User: The target is the putative HTH-type transcriptional regulator YybR, and the binder is a nanobody.
Target: MKPNTDIICVKSLKKIMEIFGGKWSFLIMGELHDGAKRFNEMNRNLGISTKALSDALKSLEANGIITRTVYPTSPVTVEYSLTEKGRDFEQVFIEMRNWGMKWLKNDI
Starting nanobody: QVQLQESGGGLVQAGGSLRLSCAASERTLSRYTMGWFRQGPGKEREFAAAISPLGFFIYYADSVKGRFTISRDNDKNTVYLQMNSLKPDDTAVYYCAAFDPLRSGSVRSPSSVQYWGQGTQVTVSS

Here is the predicted structure of the unmutated complex.
């Protein structure tokens, strides 16, 4: 009988790839770590196209990594921020950095 | 409920160094982004530095970049601020801060802080 753990591991990996399969997801999460930001602020800081940023934000929101908050100001203010689920990803960032420093040191 | 206690403040000559410590006795700090704010005479409380729970994300106010280093030791439940090349303008009460884990606001804003320490005086003489 095949272990149930193998099936759960593959399903988890597929879900993770759905969330983070876009090119910019991790950079957006890093940008939001110090606090909520508006679209144009992130766009300016990351230097990516408005379409790429918009698509990545929609995906991260749909997966519960970020939240989009509308404030009733004049004009209306929209901010994006990390959820607790999003902030909990920090250990993964550390391991990614460690791997990158080991294997990509001369490319950075 | 988190009770934060700073130590290491005091009087130092310009160009000197001090190391501040912040510890909690009743609750682990390891899930909190932690920071330091300072309030100089006649000034508002202003951001100095912050560090994420595992130390991957670190932020500094422009006025302290290159001179101050924030660090943490989660095993000792302690956060540090190493302050080098001190200037008279660094004279302030320094407050340890634990940020709300559910915050949407910036670590640079005092309104994002959930728990404040009592503060420790740093005085830099010329």
């Amino acid at each position: 009988m095949k272990p149930n753990t193998d099936i759960i591991c593959v399903k988890s990996l597929k879900k993770i790839m759905e969330i983070f399969g876009g090119k910019w997801s991790f950079l957006i999460m890093g940008e939001l770590h110090d606090g909520a930001k508006r679209f144009n602020e992130m766009n300016r800081n990351l230097g990516i196209s408005t379409k790429a940023l918009s698509d990545a934000l929609k995906s991260l929101e749909a997966n519960g990594i970020i939240t989009r908050t509308v404030y009733p100001t004049s004009p209306v203010t929209v901010e994006y921020s990390l959820t607790e689920k999003g902030r909990d990803f920090e250990q993964v960032f550390i391991e990614m950095r460690n791997w990158g420093m080991k294997w990509l040191k001369n490319d950075i | 409920q988190v009770q934060l206690q700073e130590s290491g403040g005091g009087l130092v000559q310009a160009g000197g160094s001090l190391r501040l410590s912040c510890a909690a006795s009743e609750r682990t700090l390891s899930r909190y982004t932690m920071g330091w704010f300072r309030q100089g005479p006649g000034k508002e409380r202003e951001f100095a530095a912050a560090i994420s729970p595992l130390g991957f994300f670190i932020y500094y106010a422009d006025s302290v970049k290159g001179r101050f280093t924030i660090s943490r030791d989660n095993d000792k439940n302690t956060v540090y601020l190493q302050m080098n090349s001190l200037k008279p303008d660094d004279t302030a009460v320094y407050y340890c801060a634990a940020f709300d884990p559910l915050r949407s606001g910036s670590v640079r804003s005092p309104s994002s802080v959930q728990y404040w320490g009592q503060g420790t005086q740093v005085t830099v003489s010329s």
Structures and outcomes alike are computed from modelled complexes of the two chains; nothing here is measured. Residues are numbered sequentially along each chain. The starting nanobody is the first parent sequence. What does the variant Y59R/R103Q do, with one change in CDR2 and one in CDR3?

Expert: The calculation puts it level with the parent sequence, so neither change is carried forward. In the parent, the side chain of Y59 hydrogen-bonds to the backbone of the target's D34 and packs on that residue. R59 instead forms a salt bridge with D34, and also packs on and hydrogen-bonds to the target's H33. At the other position, R103 hydrogen-bonds to the backbone of H33 but sits close to the target's R87, a like charge. Q103 removes that clash of charges and loses the bond to H33, while still packing on R87. A plausible reading is that gains and losses cancel, though the pair can't show what each change does alone.

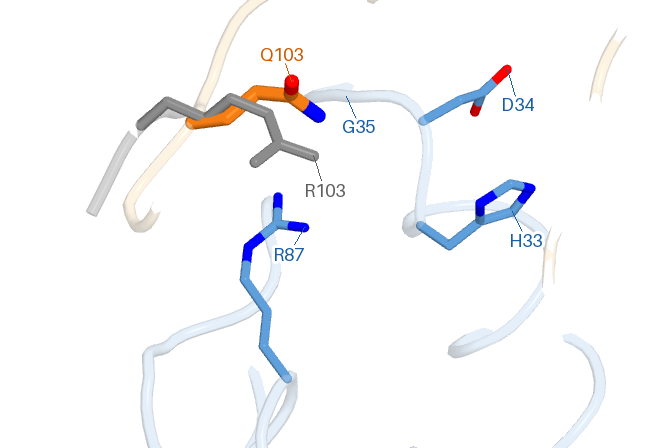
Close-up of R103Q, with the old side chain in gray, the new one in orange and the target's H33, D34, G35 and R87 in blue. In every panel, a dashed line is a polar contact in that particular model; some don't hold up in repeat predictions, and the text doesn't count them.

User: So the starting sequence is still the parent. What about P53L, a single change in CDR2 from a rigid proline to a flexible, greasy leucine?

Expert: This variant is less likely to bind, by the model, and P53 stays. The proline has only a slight contact with the target's E90, so little is lost directly. With L53, however, the model no longer settles on a trustworthy placement of the nanobody. The contacts don't say why so small a change at the edge of the interface matters.

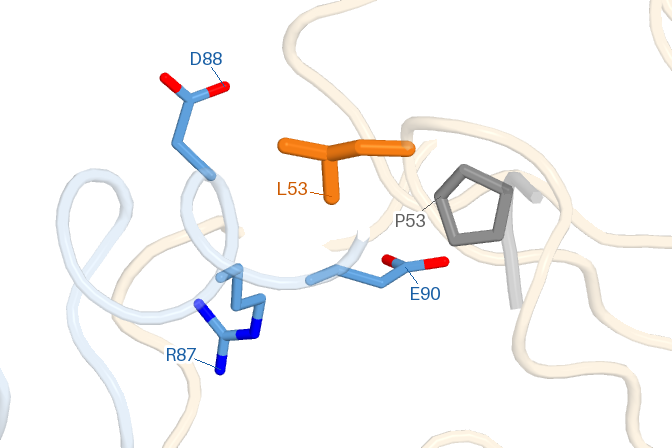
Close-up of P53L with the target's R87, D88 and E90.

User: Next is S52L/P101G. The first change swaps a small polar residue in CDR2 for a nonpolar one, and the second puts a flexible glycine in CDR3.

Expert: The predicted effect is negative, and the parent sequence is unchanged. S52 hydrogen-bonds to the target's E90, while P101 only grazes the target's R87. Leucine has no polar group in its side chain, so it can't replace the bond to E90, which probably contributes to the loss. Glycine may also loosen the loop, but the two changes come together and their shares can't be separated. The variant's own contacts can't be read, because its modelled position is unreliable.

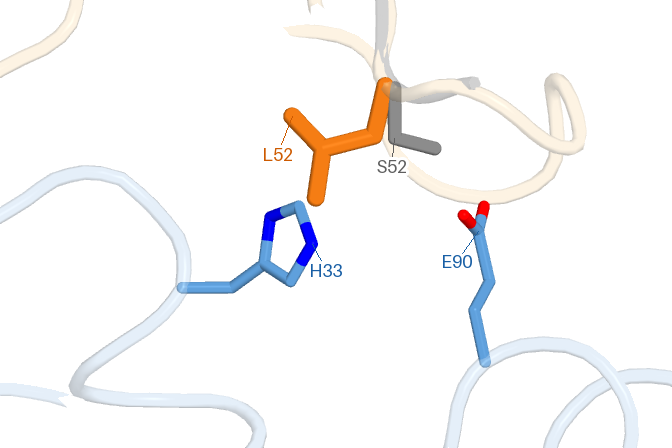
Close-up of S52L, the variant laid onto the earlier design's pose, with the target's H33 and E90.

User: Then P53W/S104A: a large aromatic at the CDR2 position already tried with leucine, plus a serine trimmed to alanine in CDR3.

Expert: The calculation disfavors it, so P53 and S104 both remain. P53 lies lightly against the target's E90. S104 pairs with the target's A36 through a hydrogen bond between the two backbones. Alanine still has a backbone that could make such a bond, so its chemistry alone doesn't account for the result. Tryptophan is much bulkier than proline and may be hard to accommodate beside E90. That is an inference, since no dependable pose emerges and the changes aren't tested apart.

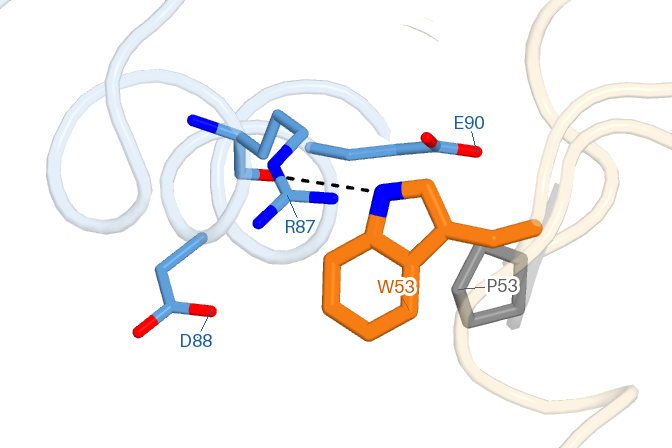
Close-up of P53W with the target's R87, D88 and E90.

User: Now T33R/F56Q. One change adds a positive charge in CDR1, and the other replaces an aromatic in CDR2 with a polar side chain.

Expert: The modelled interface deteriorates, and neither change is kept. F56 is a broad contact in the parent: it packs on the target's E90, F93, I94 and R97, and its backbone hydrogen-bonds to E90. T33 has no steady contact with the target at this stage. Glutamine is polar and lacks the aromatic ring, so it likely serves the nonpolar surface of F93 and I94 less well. R33 could also contribute to the loss, and the model gives no firm arrangement that would settle the question.

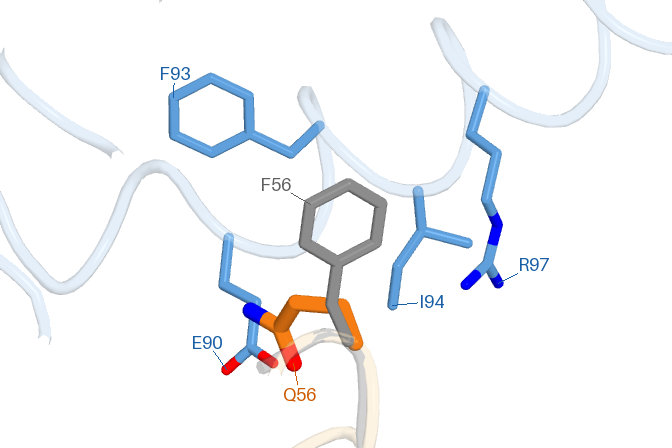
Close-up of F56Q, the variant laid onto the earlier design's pose, with the target's E90, F93, I94 and R97.

User: Consider P53Y/G105E, with tyrosine at 53 and a negatively charged residue in place of a CDR3 glycine.

Expert: This one is predicted to weaken binding, so the parent sequence stands. P53 touches the target's E90 only lightly, and G105 makes similarly light contact with the target's D34, G35 and A36. Glutamate is larger than glycine and carries the same charge as D34, so repulsion there is a reasonable suspicion. Tyrosine at 53 is changed at the same time, however, and the model is unsure where this variant sits.

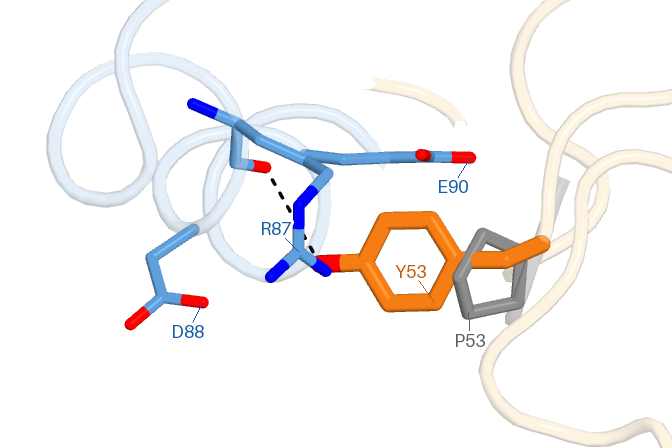
Close-up of P53Y with the target's R87, D88 and E90.

User: How does S52I/Y59K fare? Both changes are in CDR2: a polar serine becomes nonpolar, and an aromatic becomes a lysine.

Expert: It is less likely to bind, by the model, and both original residues stay. S52 gives up its hydrogen bond to the target's E90, which isoleucine can't make. Y59 loses its packing on the target's D34 and its hydrogen bond to that residue's backbone. Lysine's positive charge might be expected to suit D34, but no reliable contact appears in the model. Losing the polar group at 52 may be part of the problem, though the pair doesn't isolate it.

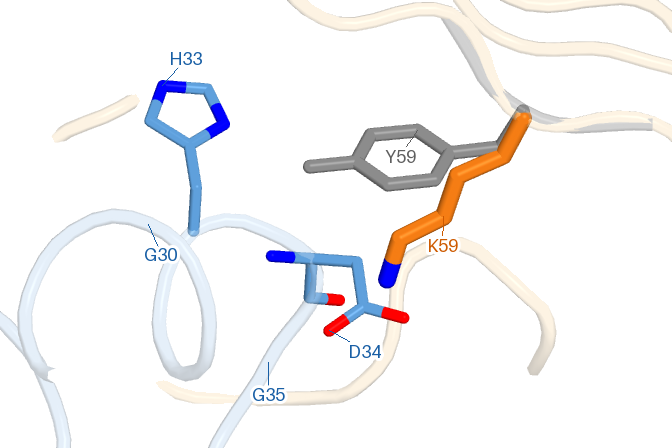
Close-up of Y59K, the variant laid onto the earlier design's pose, with the target's G30, H33, D34 and G35.

User: S52N/G55L keeps a polar residue at 52 but places a bulky one where CDR2 has a glycine. What is the outcome?

Expert: Again the calculation disfavors the variant, and the parent sequence doesn't change. In the parent, S52 hydrogen-bonds to the target's E90, and so does the backbone of G55. Asparagine can hydrogen-bond too, so polarity at 52 isn't enough to rescue this pair. Leucine adds a whole side chain where glycine has none, and crowding against the target is a likely cost. The model offers no confident placement in which to check that.

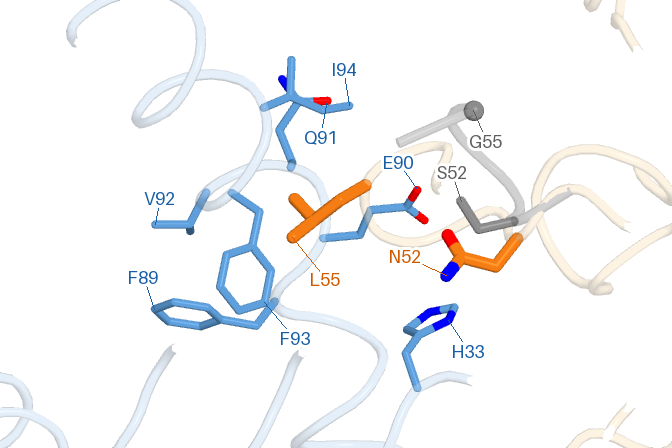
Close-up of S52N and G55L, the variant laid onto the earlier design's pose, with the target's H33, F89, E90, Q91, V92, F93 and I94.

User: What about L54V/S104F, which shortens a nonpolar residue in CDR2 and puts a large aromatic in CDR3?

Expert: The predicted effect is negative, so L54 and S104 are retained. L54 packs on the target's E90, Q91 and I94, and its backbone hydrogen-bonds to E90. S104 has its backbone pairing with the target's A36. Valine is smaller than leucine and probably covers less of that surface, while phenylalanine is far larger than serine. Either could unsettle the fit, and the modelled pose is too uncertain to choose between them.

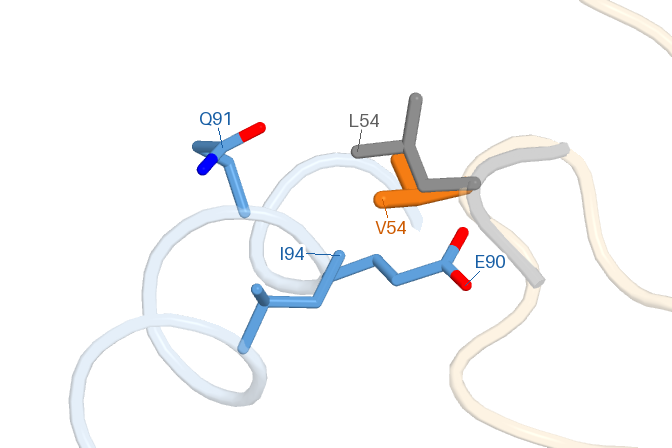
Close-up of L54V, the variant laid onto the earlier design's pose, with the target's E90, Q91 and I94.

User: Now two CDR3 positions change to histidine together: F99H/R103H, still on the starting sequence.

Expert: This variant is predicted to strengthen binding by a large margin. Both changes are carried forward, giving a new parent sequence. The new side chains themselves do little: H99 lies lightly against the target's D34 and G35, and H103 against its A36. F99 had no steady contact, whereas R103 had bonded to H33 and R87 while placing a like charge near R87. Contacts improve elsewhere, with T33 now hydrogen-bonding to the backbone of the target's H33 and S52 packing on H33. Yet the nanobody's R31 now sits near R87, so like charges still meet. The listed contacts don't fully explain so large a gain, and credit can't be divided between the two histidines.

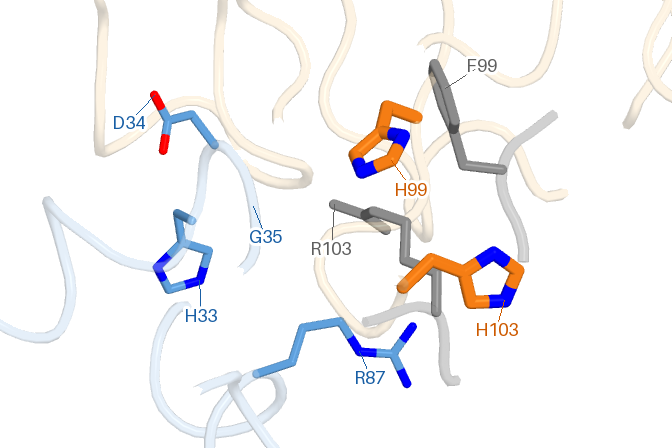
Close-up of R103H and F99H with the target's H33, D34, G35 and R87.

User: With H99 and H103 in the parent, what does S109Y do near the end of CDR3?

Expert: There is essentially no change in the prediction, so S109 stays. S109 has no steady contact with the target, while Y109 gains a hydrogen bond to the target's E41. At the same time the nanobody's Y59 shifts its contacts: it picks up packing on the target's G30 but loses its packing on H33 and its hydrogen bond to the backbone of D34. The new bond may simply be paid for by those losses.

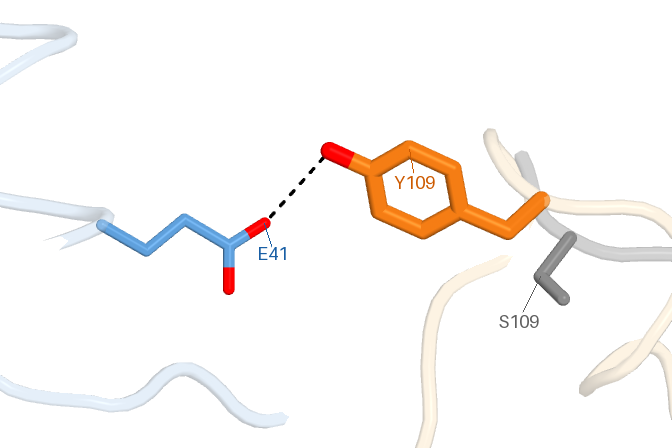
Close-up of S109Y with the target's E41.

User: And V107I, a small enlargement of a nonpolar CDR3 residue?

Expert: The modelled interface improves, and I107 joins H99 and H103 in the parent sequence. Both V107 and I107 pair backbone to backbone with the target's D34 and pack on it, so the list of contacts at this position is the same before and after. Isoleucine is slightly larger and more nonpolar, which may let it fill the space a little better. That remains an inference, because no new contact demonstrates it.

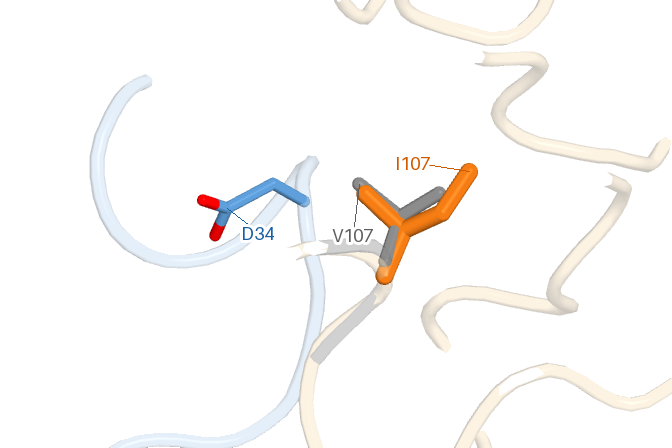
Close-up of V107I with the target's D34.

User: Next, L102D: a nonpolar CDR3 residue becomes negatively charged. Does it help or hurt?

Expert: It is less likely to bind, by the model, and L102 is kept. L102 packs on the target's L82, T83, E84 and R87. D102 trades this for a salt bridge with R87, and the nanobody's S106 gains a hydrogen bond to the target's D34. Against that, R31 loses its backbone hydrogen bond to R87, and Y59 loses both its packing on H33 and its bond to the backbone of D34. One attractive charge pair apparently doesn't repay the lost nonpolar packing and the contacts that go with it.

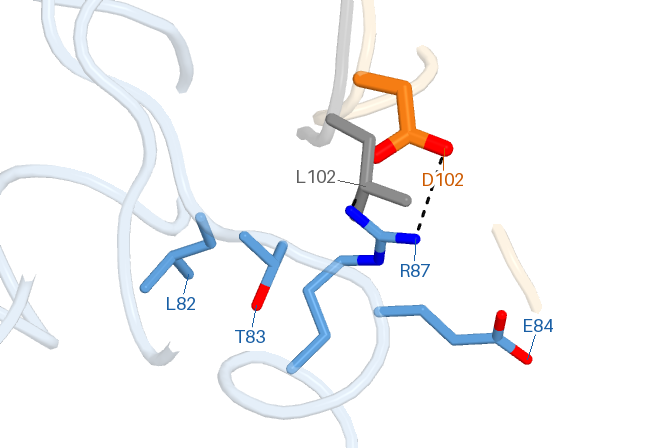
Close-up of L102D with the target's L82, T83, E84 and R87.

User: Take S52K/H103M, with a long, charged residue in CDR2 and a nonpolar one in CDR3.

Expert: The calculation strongly disfavors it, so S52 and H103 remain. S52 now packs on the target's H33 as well as hydrogen-bonding to its E90. H103 makes only a light contact with A36. Lysine has the opposite charge to E90, but it is much longer than serine, and that size may not suit the site. No trustworthy pose shows where K52 goes, and M103 may share the blame.

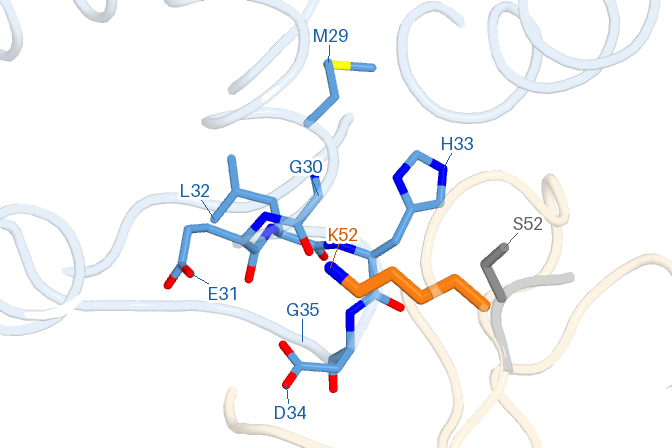
Close-up of S52K, the variant laid onto the earlier design's pose, with the target's M29, G30, E31, L32, H33, D34 and G35.

User: What follows from T33Q/F57H, one change in CDR1 and one to an aromatic in CDR2?

Expert: The predicted effect is negative, and markedly so; both residues revert. F57 packs on the target's F26, M29, G30, H33 and F93, and T33 hydrogen-bonds to the backbone of H33. Histidine keeps a ring but is more polar than phenylalanine, so it is probably a poorer match for F26, M29 and F93. Q33 is a second possible cause, and the model finds no secure arrangement for the pair.

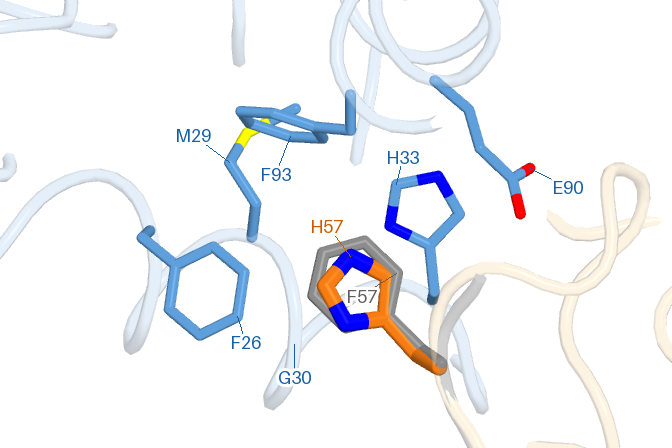
Close-up of F57H, the variant laid onto the earlier design's pose, with the target's F26, M29, G30, H33, E90 and F93.

User: T33I/P53L brings back leucine at 53, this time on the improved parent and alongside a nonpolar residue at 33. How does it score?

Expert: Binding is predicted to improve, and I33 and L53 both enter the parent sequence beside H99, H103 and I107. I33 packs on the target's D34, replacing T33's hydrogen bond to the backbone of H33. L53 packs on the target's R87, where P53 made only light contacts. Around them, F57 gains packing on E90, P101 on R87 and S104 on Y71. There are losses too: D100 gives up a salt bridge with R87, and R31 moves away from that like charge but loses its backbone bond to it. Added nonpolar contact may tip the balance. P53L alone fared worse on the starting sequence, so its value may depend on its surroundings.

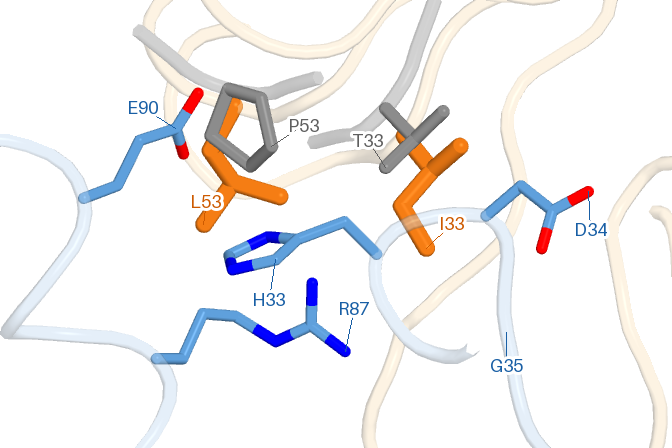
Close-up of T33I and P53L with the target's H33, D34, G35, R87 and E90.

User: On that parent, what does F56N/S104A do? It puts a small polar residue at 56 and removes the hydroxyl at 104.

Expert: It is much less likely to bind, by the model, so F56 and S104 stay. F56 still packs on the target's E90, F93, I94 and R97. S104 now packs on the target's Y71 and hydrogen-bonds to its E79. Asparagine has no aromatic surface, and alanine's side chain can't hydrogen-bond, so both changes could plausibly cost something. The pair doesn't reveal which costs more, and its modelled placement isn't dependable.

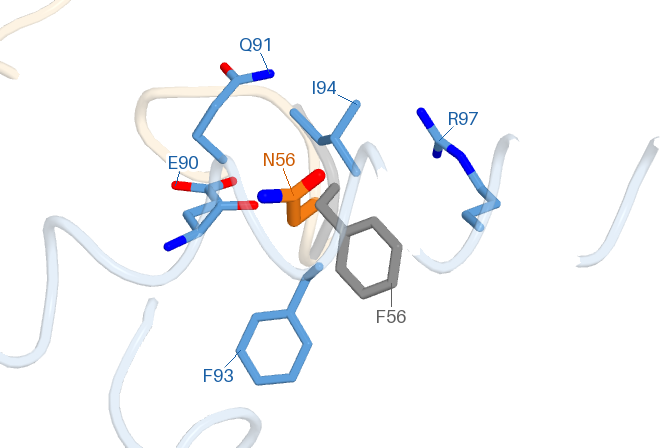
Close-up of F56N, the variant laid onto the earlier design's pose, with the target's E90, Q91, F93, I94 and R97.

User: And P101L/S104V, two nonpolar replacements in CDR3?

Expert: The modelled interface deteriorates badly, and neither change is adopted. P101 packs on the target's R87, while S104 contacts Y71 and hydrogen-bonds to E79. Valine can't supply that bond from its side chain, which is a likely loss. Leucine is nonpolar like proline but more flexible, and its part in the result can't be separated. Once more, the variant has no settled position on the target.

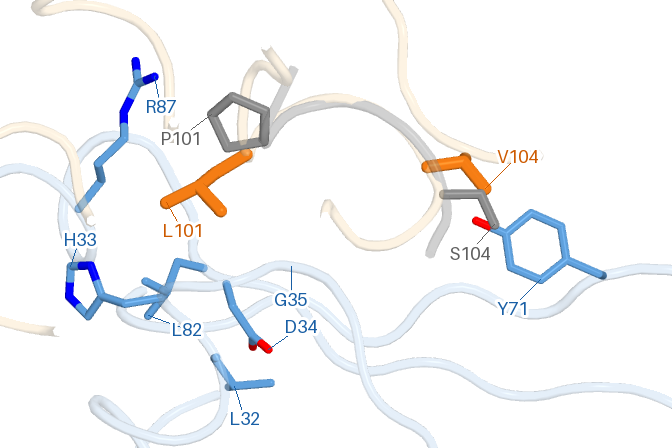
Close-up of P101L and S104V with the target's L32, H33, D34, G35, Y71, L82 and R87.

User: Finally for position 33, what about I33L, which keeps the size and the nonpolar character but alters the branching?

Expert: This single change is predicted to weaken binding greatly, so I33 stays. L33 still packs on the target's D34, and the nanobody's I107 and R108 even gain packing on that same residue. The contacts therefore don't explain the drop. The two side chains differ mainly in shape, so shape may matter here, but that is only a guess.

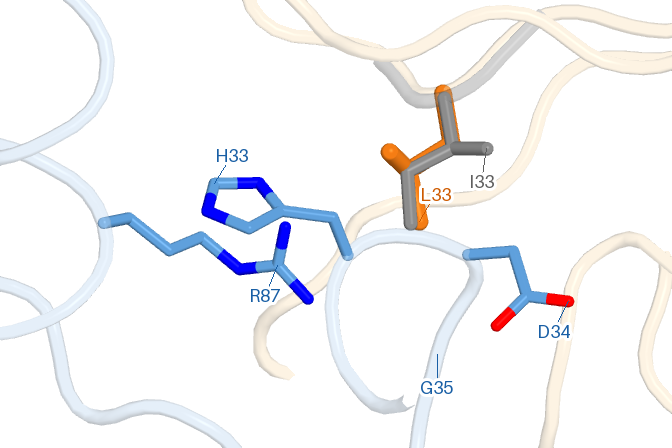
Close-up of I33L with the target's H33, D34, G35 and R87.

User: Which sequence ends up as the best overall, and what does this target want from a binder?

Expert: The best is the parent with T33I, P53L, F99H, R103H and V107I, which the model ranks far above the starting nanobody.
Final nanobody: QVQLQESGGGLVQAGGSLRLSCAASERTLSRYIMGWFRQGPGKEREFAAAISLLGFFIYYADSVKGRFTISRDNDKNTVYLQMNSLKPDDTAVYYCAAHDPLHSGSIRSPSSVQYWGQGTQVTVSS

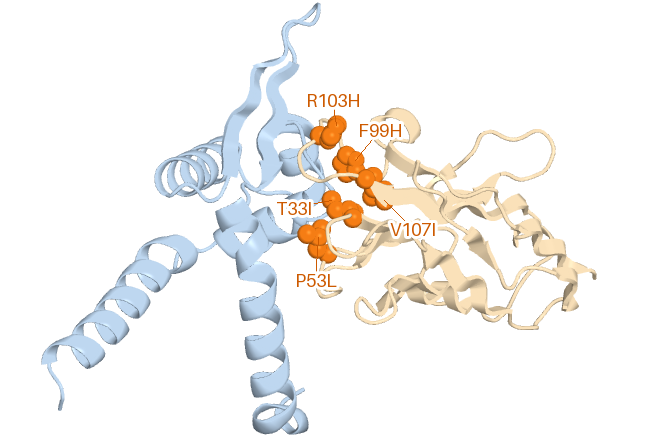
The whole final complex, with the target in pale blue, the nanobody in pale orange and the side chains that differ from the start as orange spheres.

The predictions favor a CDR2 that presents nonpolar side chains to the target's G30, H33, E90, F93, I94 and R97. F56 and F57 do most of this, and L54 adds contact with Q91. Polar replacements at 56 and 57, and a shorter one at 54, all fare worse, though always beside a second change. G55 is best left small, with the same caution.

Position 52 favors serine, which reaches both H33 and E90. Leucine, isoleucine, asparagine and lysine all come out worse there, each in a pair. Serine is also favored at 104, where it meets Y71 and E79; alanine, phenylalanine and valine do worse, again in company.

Around D34, the model favors I33, Y59 and I107. The evidence for isoleucine is clearest at 107, where it beats valine on its own, and at 33, where leucine alone is much worse. At 59, lysine loses in a pair, while arginine in another pair merely ties. Near R87, L102 is preferred to aspartate in a direct test, and P101 looks better than glycine or leucine in paired ones. L53 helps only together with I33; alone on the starting sequence it hurts.

The histidines at 99 and 103 bring the largest predicted gain, but only as a pair and without a clear explanation from contacts. What the predictions advise against is polar substitution on the aromatic patch, bulk at G55, negative charge at 102 and probably at 105, and trust in a single new bond or charge pair to make up for lost packing.